# Side-chain requirements of a nanobody directed at a Streptomyces NYN domain

## The target and its site

The target was an NYN domain-containing protein from *Streptomyces*, and the sequence used may represent a single domain of it.

Target sequence: MQMADAGRQGTGLNVALIDFNNLDPRAGTRPTIQDSLELISSLVRKVFTPGKPTLPRNAIEVECRIYDGWVDRTGGYMEKYRIANSLLDTLQSLEDGVRIIPRLATSLACNPGAKLTGTYKNGGQKMVDQMLAQDAHFYSEQADYDRILVVANDDDYVPAMIAASMRWGKPIAWIRKRSNTPHDTHFNALSVELLNDPSWL

Starting nanobody (VHH): QVQLVESGGGLVQPGGSLRLSCAASGSISSLDVVGWYRQAPGEQRESVASMYSDGNIYYADSVKGRFTISRDNAKNTVALQMNSLKPEDTAVYYCHAFKNTEPPIKRYWGQGTQVTVSS

Predicted complex (target, then binder):
Amino acid sequence: MQMADAGRQGTGLNVALIDFNNLDPRAGTRPTIQDSLELISSLVRKVFTPGKPTLPRNAIEVECRIYDGWVDRTGGYMEKYRIANSLLDTLQSLEDGVRIIPRLATSLACNPGAKLTGTYKNGGQKMVDQMLAQDAHFYSEQADYDRILVVANDDDYVPAMIAASMRWGKPIAWIRKRSNTPHDTHFNALSVELLNDPSWL
Amino acid sequence: QVQLVESGGGLVQPGGSLRLSCAASGSISSLDVVGWYRQAPGEQRESVASMYSDGNIYYADSVKGRFTISRDNAKNTVALQMNSLKPEDTAVYYCHAFKNTEPPIKRYWGQGTQVTVSS
Repeated sequence: MQMADAGRQGTGLNVALIDFNNLDPRAGTRPTIQDSLELISSLVRKVFTPGKPTLPRNAIEVECRIYDGWVDRTGGYMEKYRIANSLLDTLQSLEDGVRIIPRLATSLACNPGAKLTGTYKNGGQKMVDQMLAQDAHFYSEQADYDRILVVANDDDYVPAMIAASMRWGKPIAWIRKRSNTPHDTHFNALSVELLNDPSWL
Repeated sequence: QVQLVESGGGLVQPGGSLRLSCAASGSISSLDVVGWYRQAPGEQRESVASMYSDGNIYYADSVKGRFTISRDNAKNTVALQMNSLKPEDTAVYYCHAFKNTEPPIKRYWGQGTQVTVSS
């Protein structure tokens, strides 16, 4: 079907892929897990906010996947996972017609039964970039998802964003702090919108 | 798998009322959202009302105060009470649902029921 028809027949389901370790501390202090979750809610609603009083027909639910080193080498959950998990309901609200459906990503979306272990470098940071990048590609293929938000600051994501856009063409909003990198021009004709303004974070 | 079957559509005069019902098969306890979309000829499909498993309810601005969504968990049904109907409410109404048990979220749609508001 033509791109115009696909945009008119949106499903209202969206996904946000959030690199938890890339969220900035507030006002020069180290953020609490709750502070970081509140920032996630703000970013998701900013990107998926419906126009004026009427909601866009294709942007009412957002599956929000949050990536960090949640699982240790034994397959056990890290303490930060238990805290974040106990607070997930603070994200799950219905405001202005946007419903956030939060989830801590402990596996690839294509293989949800296989937990991936954390890293010991910073207490659980291993594989986070690759999990998010692979899931961005996976969700780009899923016809039921209208739009993708990615919050991630690492240039290591550039190949995945190019590949997903070239293959599937699904709209991606990519929030990151970087600007004027040599890779930005790759996206001029692609379905990825770069949101490089640090004021987003 | 969840199957959804709508009923209760029909022809009604402006200012009238209709009650749509959606029967679900399979396990309704795993559903995070149940609700209604509609599509008029030549228009995009739009969300009308949704009920979330935590009790939150969404209504489109165009139907607020006139439409009421409700759920009967014992019968695995969801209903849409439509009052003060207007010609612009004419559309095919679809029941929809999804589960939030495994990524990606899976969505289910009924086949639709026609509502026509005409004098």

The site lay across several target strands, where nonpolar Leu13 and Ile101 sat among charged Glu61, Glu63, Arg99 and Arg103. Helical Phe138 and loop residues including Thr11, Leu94, Pro112 and Tyr145 completed it. The nanobody engaged this surface mainly through CDR2 and CDR3.

All structures were modelled, and whether a replacement strengthened, weakened or maintained binding was decided by computation, not experiment. Each design was built on the running best and compared with it. Both chains are numbered sequentially, without an antibody numbering scheme.

## The CDR3 and CDR2 contacts

Isoleucine in place of Pro104, in CDR3, scored far below the starting nanobody. The proline had rested against the target's Phe138, Gln142 and Tyr145, whereas the variant could not be placed reliably. Isoleucine is also nonpolar, so the loss may reflect proline's compact ring and its restraint of the backbone.

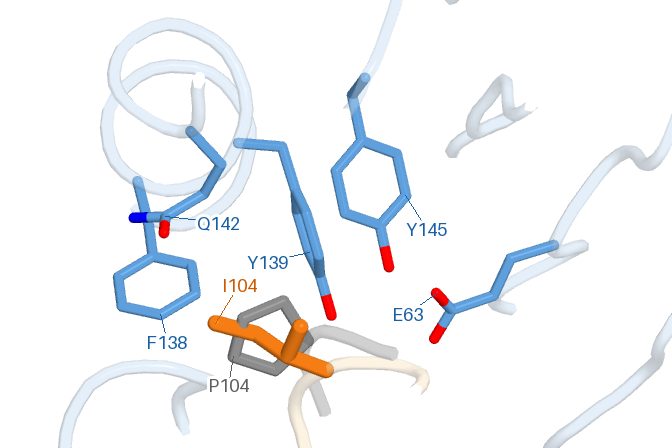
Isoleucine in place of Pro104 near the target's Phe138, Gln142 and Tyr145, with the old side chain gray, the new one orange and target residues blue. Dashes in these pictures mark polar contacts in a single prediction; the description keeps to bonds found in a majority of the models.

A design with glycine in place of Arg107, later in CDR3, was also far inferior by the score. The arginine had donated a hydrogen bond to the backbone of target Thr11 and lain against Thr11 and Leu13. Glycine has no side chain for either role and loosens the loop, which could explain why no dependable complex emerged.

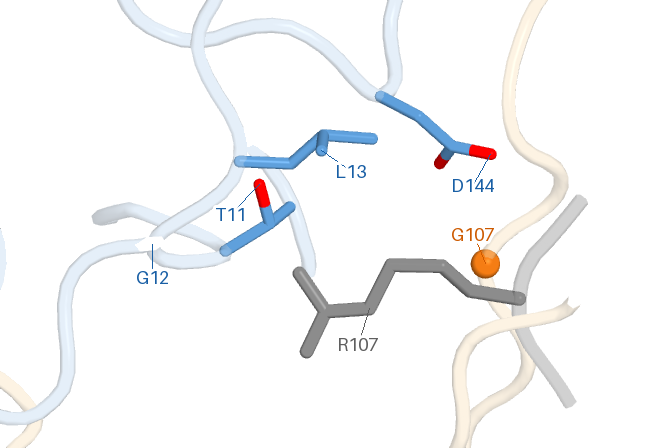
Glycine in place of Arg107, beside the target's Thr11 and Leu13.

In CDR2, lysine in place of Tyr52 scored far below the running best. The tyrosine had hydrogen-bonded to the target's Glu61 while contacting Leu94 and Arg99, and without it the binding mode was uncertain. Lysine could in principle pair with Glu61, but it lacks a flat ring and would bring positive charge near Arg99.

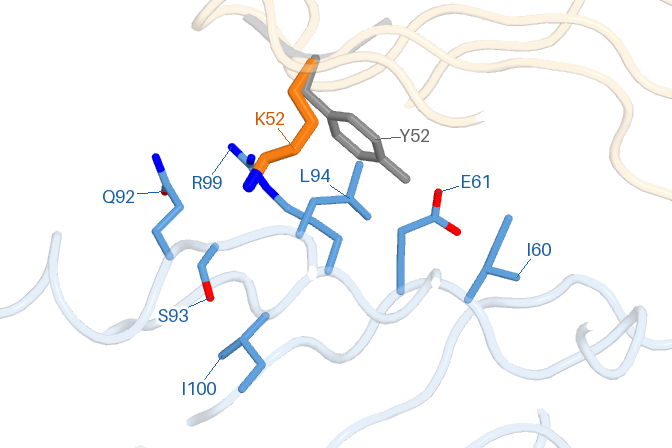
Lysine in place of Tyr52, overlaid on the earlier pose, with the target's Glu61, Leu94 and Arg99.

## CDR1 and the contacting loops

Asparagine in place of Asp32, in CDR1, was inferior by the score. Neither residue touched the target consistently, although the binder's Tyr58 lost its contact with target Gly97. Any effect was presumably indirect, perhaps through the removal of a negative charge.

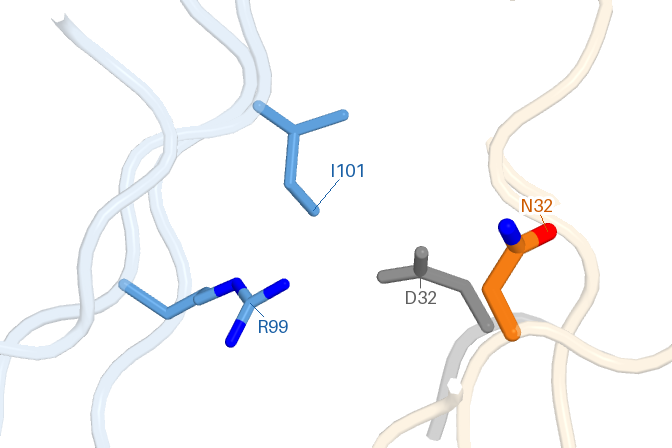
Asparagine in place of Asp32, with the target's Arg99 and Ile101.

With tyrosine in place of Glu102, in CDR3, the design scored far below the running best. The glutamate had only leaned on the target's Pro112, yet the variant had no well-defined position. That modest contact hardly explained the result, and the lost charge or added bulk may have mattered more.

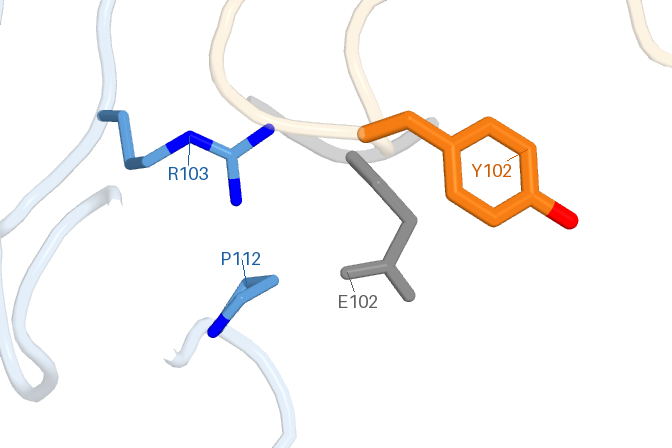
Tyrosine in place of Glu102, near the target's Arg103 and Pro112.

Asparagine in place of Tyr52 proved far inferior by the score, and the model did not settle on a trustworthy arrangement. An amide can form hydrogen bonds, but this one was probably too short to reach the target's Glu61 and cover Leu94 as tyrosine had.

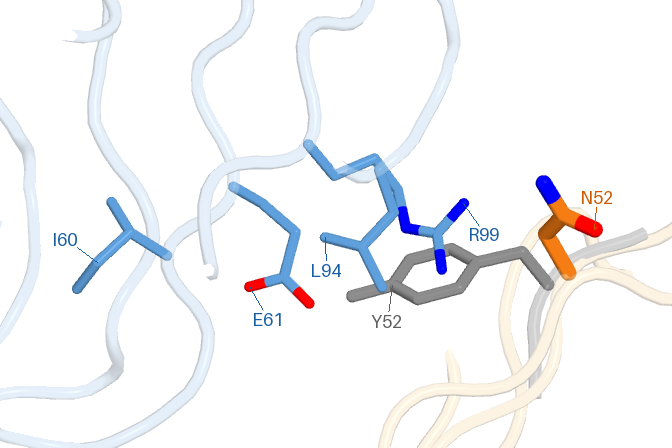
Asparagine in place of Tyr52, with the target's Glu61, Leu94 and Arg99.

Histidine in place of Ile105, in CDR3, likewise scored far below the running best. The isoleucine had fitted against the target's Leu13, Glu63 and Ile101, with a backbone hydrogen bond to Tyr145. The variant's placement was unreliable, suggesting that a flat, polar ring suited this largely nonpolar spot poorly.

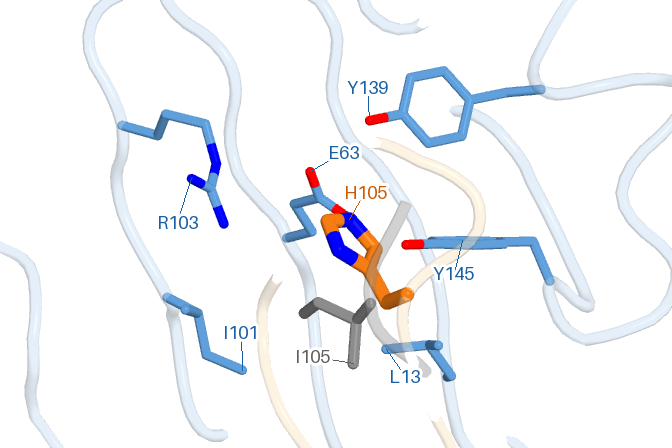
Histidine in place of Ile105, overlaid on the earlier pose, among the target's Leu13, Glu63, Ile101 and Tyr145.

Threonine in place of Val33, in CDR1, scored about level with the running best and was not kept. Valine had only grazed the target's Glu61, and threonine made no lasting contact, while the binder's Asn100 gained a backbone hydrogen bond to target Arg103. The similar shapes of the two residues and their marginal position probably made the exchange neutral.

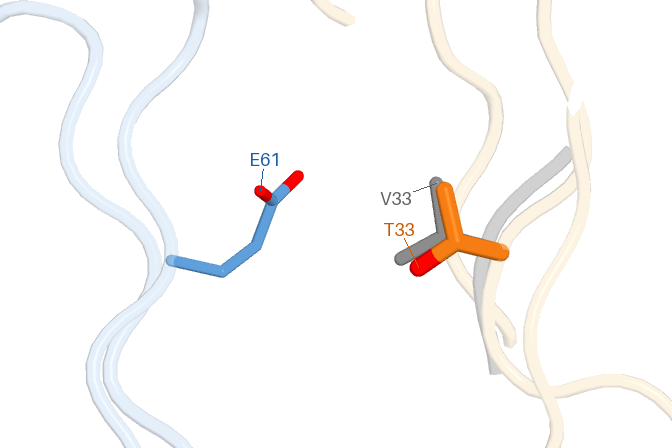
Threonine in place of Val33, near the target's Glu61.

The design carrying tryptophan in place of Tyr52 was far inferior by the score and gave no credible complex. Aromatic character alone was therefore insufficient. Together with lysine and asparagine, this suggested a need for both tyrosine's ring size and its hydroxyl, which had reached the target's Glu61.

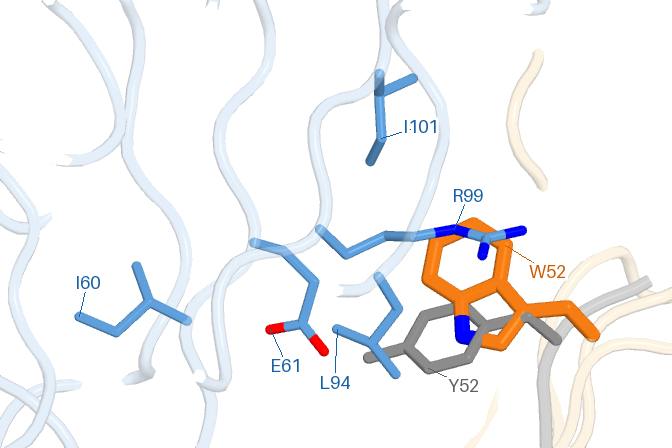
Tryptophan in place of Tyr52, with the target's Glu61, Leu94 and Arg99.

Glycine in place of Asp32 scored below the running best. Position 32 again stayed clear of the target, but the binder's Asn100 now bonded to target Arg103 through the backbone instead of the side chain, and the binder's Arg107 gained contact with target Asp144. These shifts did not clearly explain the decline, though glycine, like asparagine, removed a negative charge.

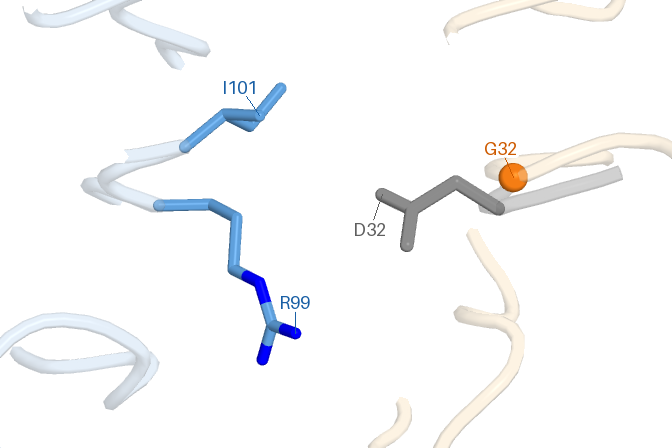
Glycine in place of Asp32, with the target's Arg99 and Ile101.

## Binder positions 100 and 32

Aspartate in place of Asn100, in CDR3, was superior by the score, and this design became the running best. Contact with the target's Ile101 persisted, and the hydrogen bond to Arg103 became a backbone one. Elsewhere, the binder's Glu46 gained a hydrogen bond to target Asn58, while its Glu102 left target Pro112. A negative charge near Arg103 was plausibly favorable, although no salt bridge was modelled.

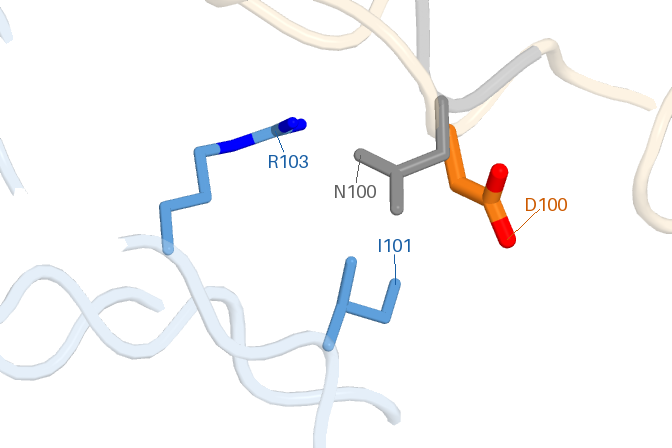
Aspartate in place of Asn100, beside the target's Ile101 and Arg103.

On this background, asparagine in place of Asp32 scored above the running best and was carried forward with Asp100. Neither residue at position 32 made a steady target contact, so the contacts offered no explanation. The same replacement had been inferior alongside Asn100. One possibility is that the binder benefited from one acidic residue across these two positions, and that a second was a liability once Asp100 supplied it.

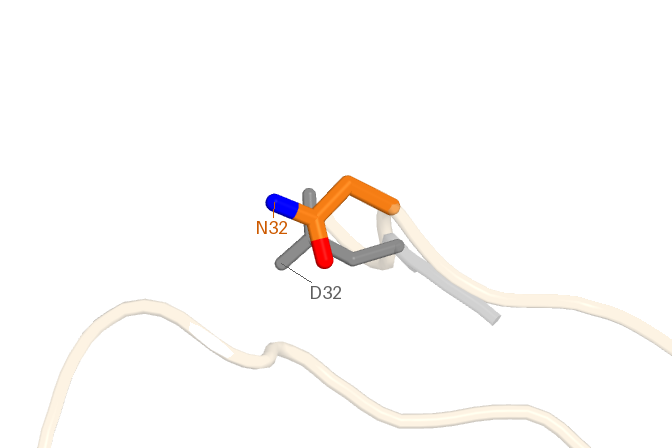
Asparagine in place of Asp32, with no target residue close enough to be drawn.

## The nonpolar side chains of CDR3

Leucine in place of Phe98 scored far below the new running best. Phenylalanine had spanned the target's Glu61 and Ile101, whereas leucine reached only Glu61. The binder's Thr101 lost its backbone hydrogen bond to target Arg103, and its Pro103 lost contact with the same arginine. New contacts, from binder Ile105 to target Ile101 and a backbone hydrogen bond between binder Arg45 and target Gln9, did not compensate. The broad ring probably helped seat the loop on the strands.

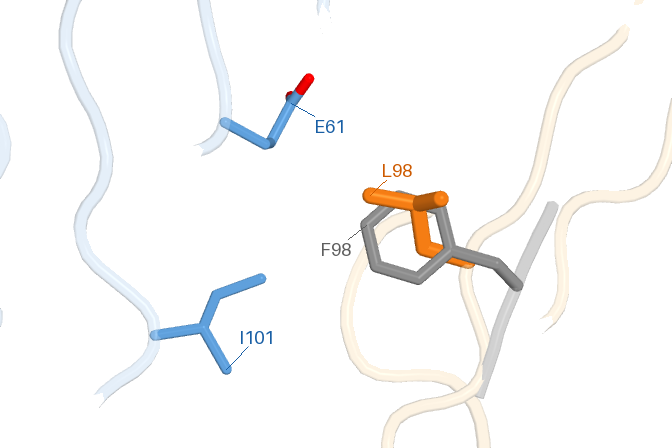
Leucine in place of Phe98, with the target's Glu61 and Ile101.

Leucine in place of Ile105 was far inferior by the score. It kept the contacts that isoleucine made in the running best, with the target's Leu13 and Glu63, and the backbone hydrogen bond to Tyr145. However, the binder's Tyr52 no longer lay against target Glu61, and its Pro103 exchanged target Arg103 for Tyr139. Moving the side-chain branch may have shifted the loop, though these changes only partly accounted for so large a drop.

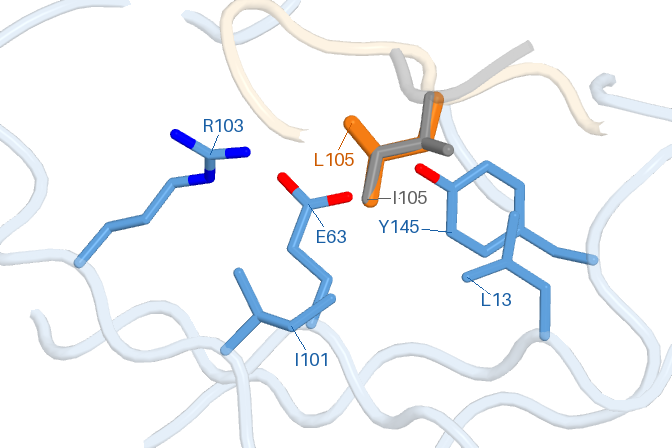
Leucine in place of Ile105, among the target's Leu13, Glu63 and Tyr145.

Isoleucine in place of Pro104, now combined with Asn32 and Asp100, again scored far below the running best. Proline had still been nestled against the target's Phe138, Gln142 and Tyr145, and the variant again lacked a dependable orientation. The preference for proline thus held in both backgrounds.

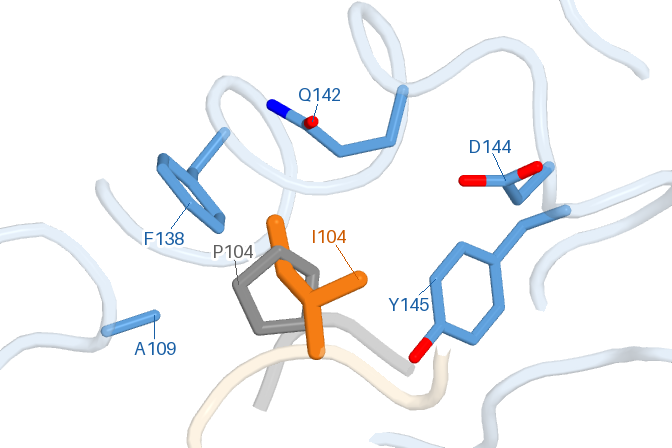
Isoleucine in place of Pro104, near the target's Phe138, Gln142 and Tyr145.

## The charged and aromatic borders of the strands

A design with serine in place of Asp100 was far inferior by the score. Aspartate had touched the target's Ile101 and formed a backbone hydrogen bond to Arg103, but the variant could not be positioned with assurance. Serine retains that backbone, so the loss pointed to the side chain's charge or size, consistent with aspartate's advantage over asparagine.

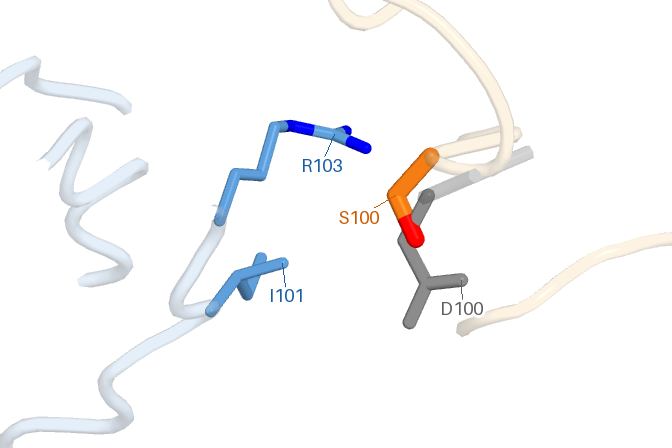
Serine in place of Asp100, beside the target's Ile101 and Arg103.

Asparagine in place of Asp54, in CDR2, scored far below the running best and left the binding mode unresolved. Aspartate had formed a salt bridge with the target's Arg99. Because asparagine is nearly the same shape but neutral, the charge was most likely what mattered.

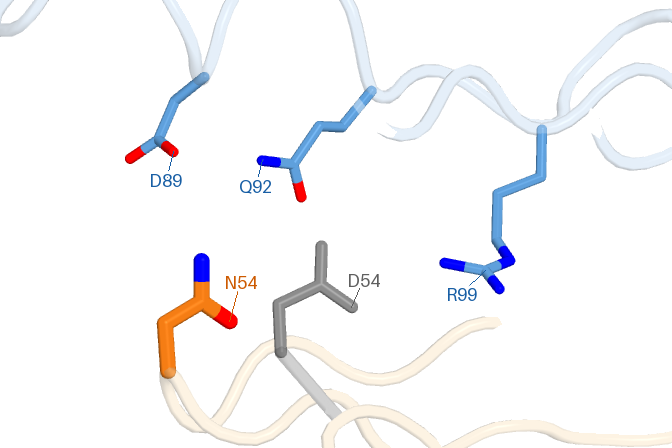
Asparagine in place of Asp54, with the target's Asp89, Gln92 and Arg99.

Tyrosine in place of Ile105 was far inferior by the score, with no reliable model of the complex. Its ring was probably too large for the space isoleucine had filled beside the target's Leu13 and Glu63. Since histidine and even leucine had also fared poorly, this position appeared to select for shape as well as nonpolar character.

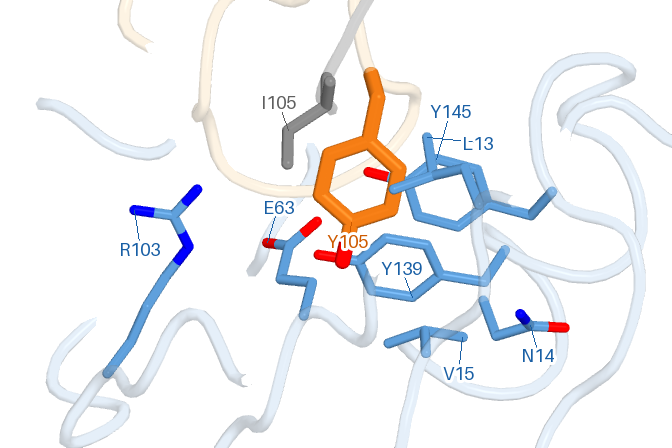
Tyrosine in place of Ile105, overlaid on the earlier pose, among the target's Leu13, Glu63, Tyr139 and Tyr145.

## The interface as a whole

The best design overall carried aspartate in place of Asn100 and asparagine in place of Asp32. It scored far above the starting nanobody, although its interface was predicted with only moderate confidence.

Best design: QVQLVESGGGLVQPGGSLRLSCAASGSISSLNVVGWYRQAPGEQRESVASMYSDGNIYYADSVKGRFTISRDNAKNTVALQMNSLKPEDTAVYYCHAFKDTEPPIKRYWGQGTQVTVSS

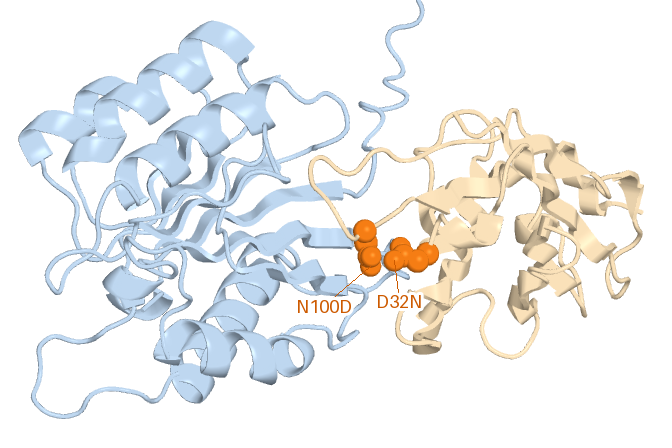
The whole complex, with the target pale blue, the binder pale orange and the side chains that differ from the start as orange spheres.

In CDR2, the predictions favored tyrosine at 52, bonding to the target's Glu61 and covering Leu94, and an acidic residue at 54, paired with target Arg99. In CDR3 they favored the phenylalanine ring at 98 over target Ile101, aspartate at 100 near target Arg103, proline at 104 against target Phe138 and Tyr145, and isoleucine at 105 against target Leu13. Arginine was preferred to glycine at 107, where in the best design it bonded to the backbone of target Thr11 and formed a salt bridge with Glu61. Framework Tyr37 and Ser47 also contacted the target but were not varied.

Away from the main contacts, binder position 33 tolerated threonine, and asparagine at 32 was favored only alongside Asp100. The predictions argued against neutral residues at 54 or 100, tyrosine at 102, and changes of shape at 52, 98, 104 or 105, even between chemically similar side chains.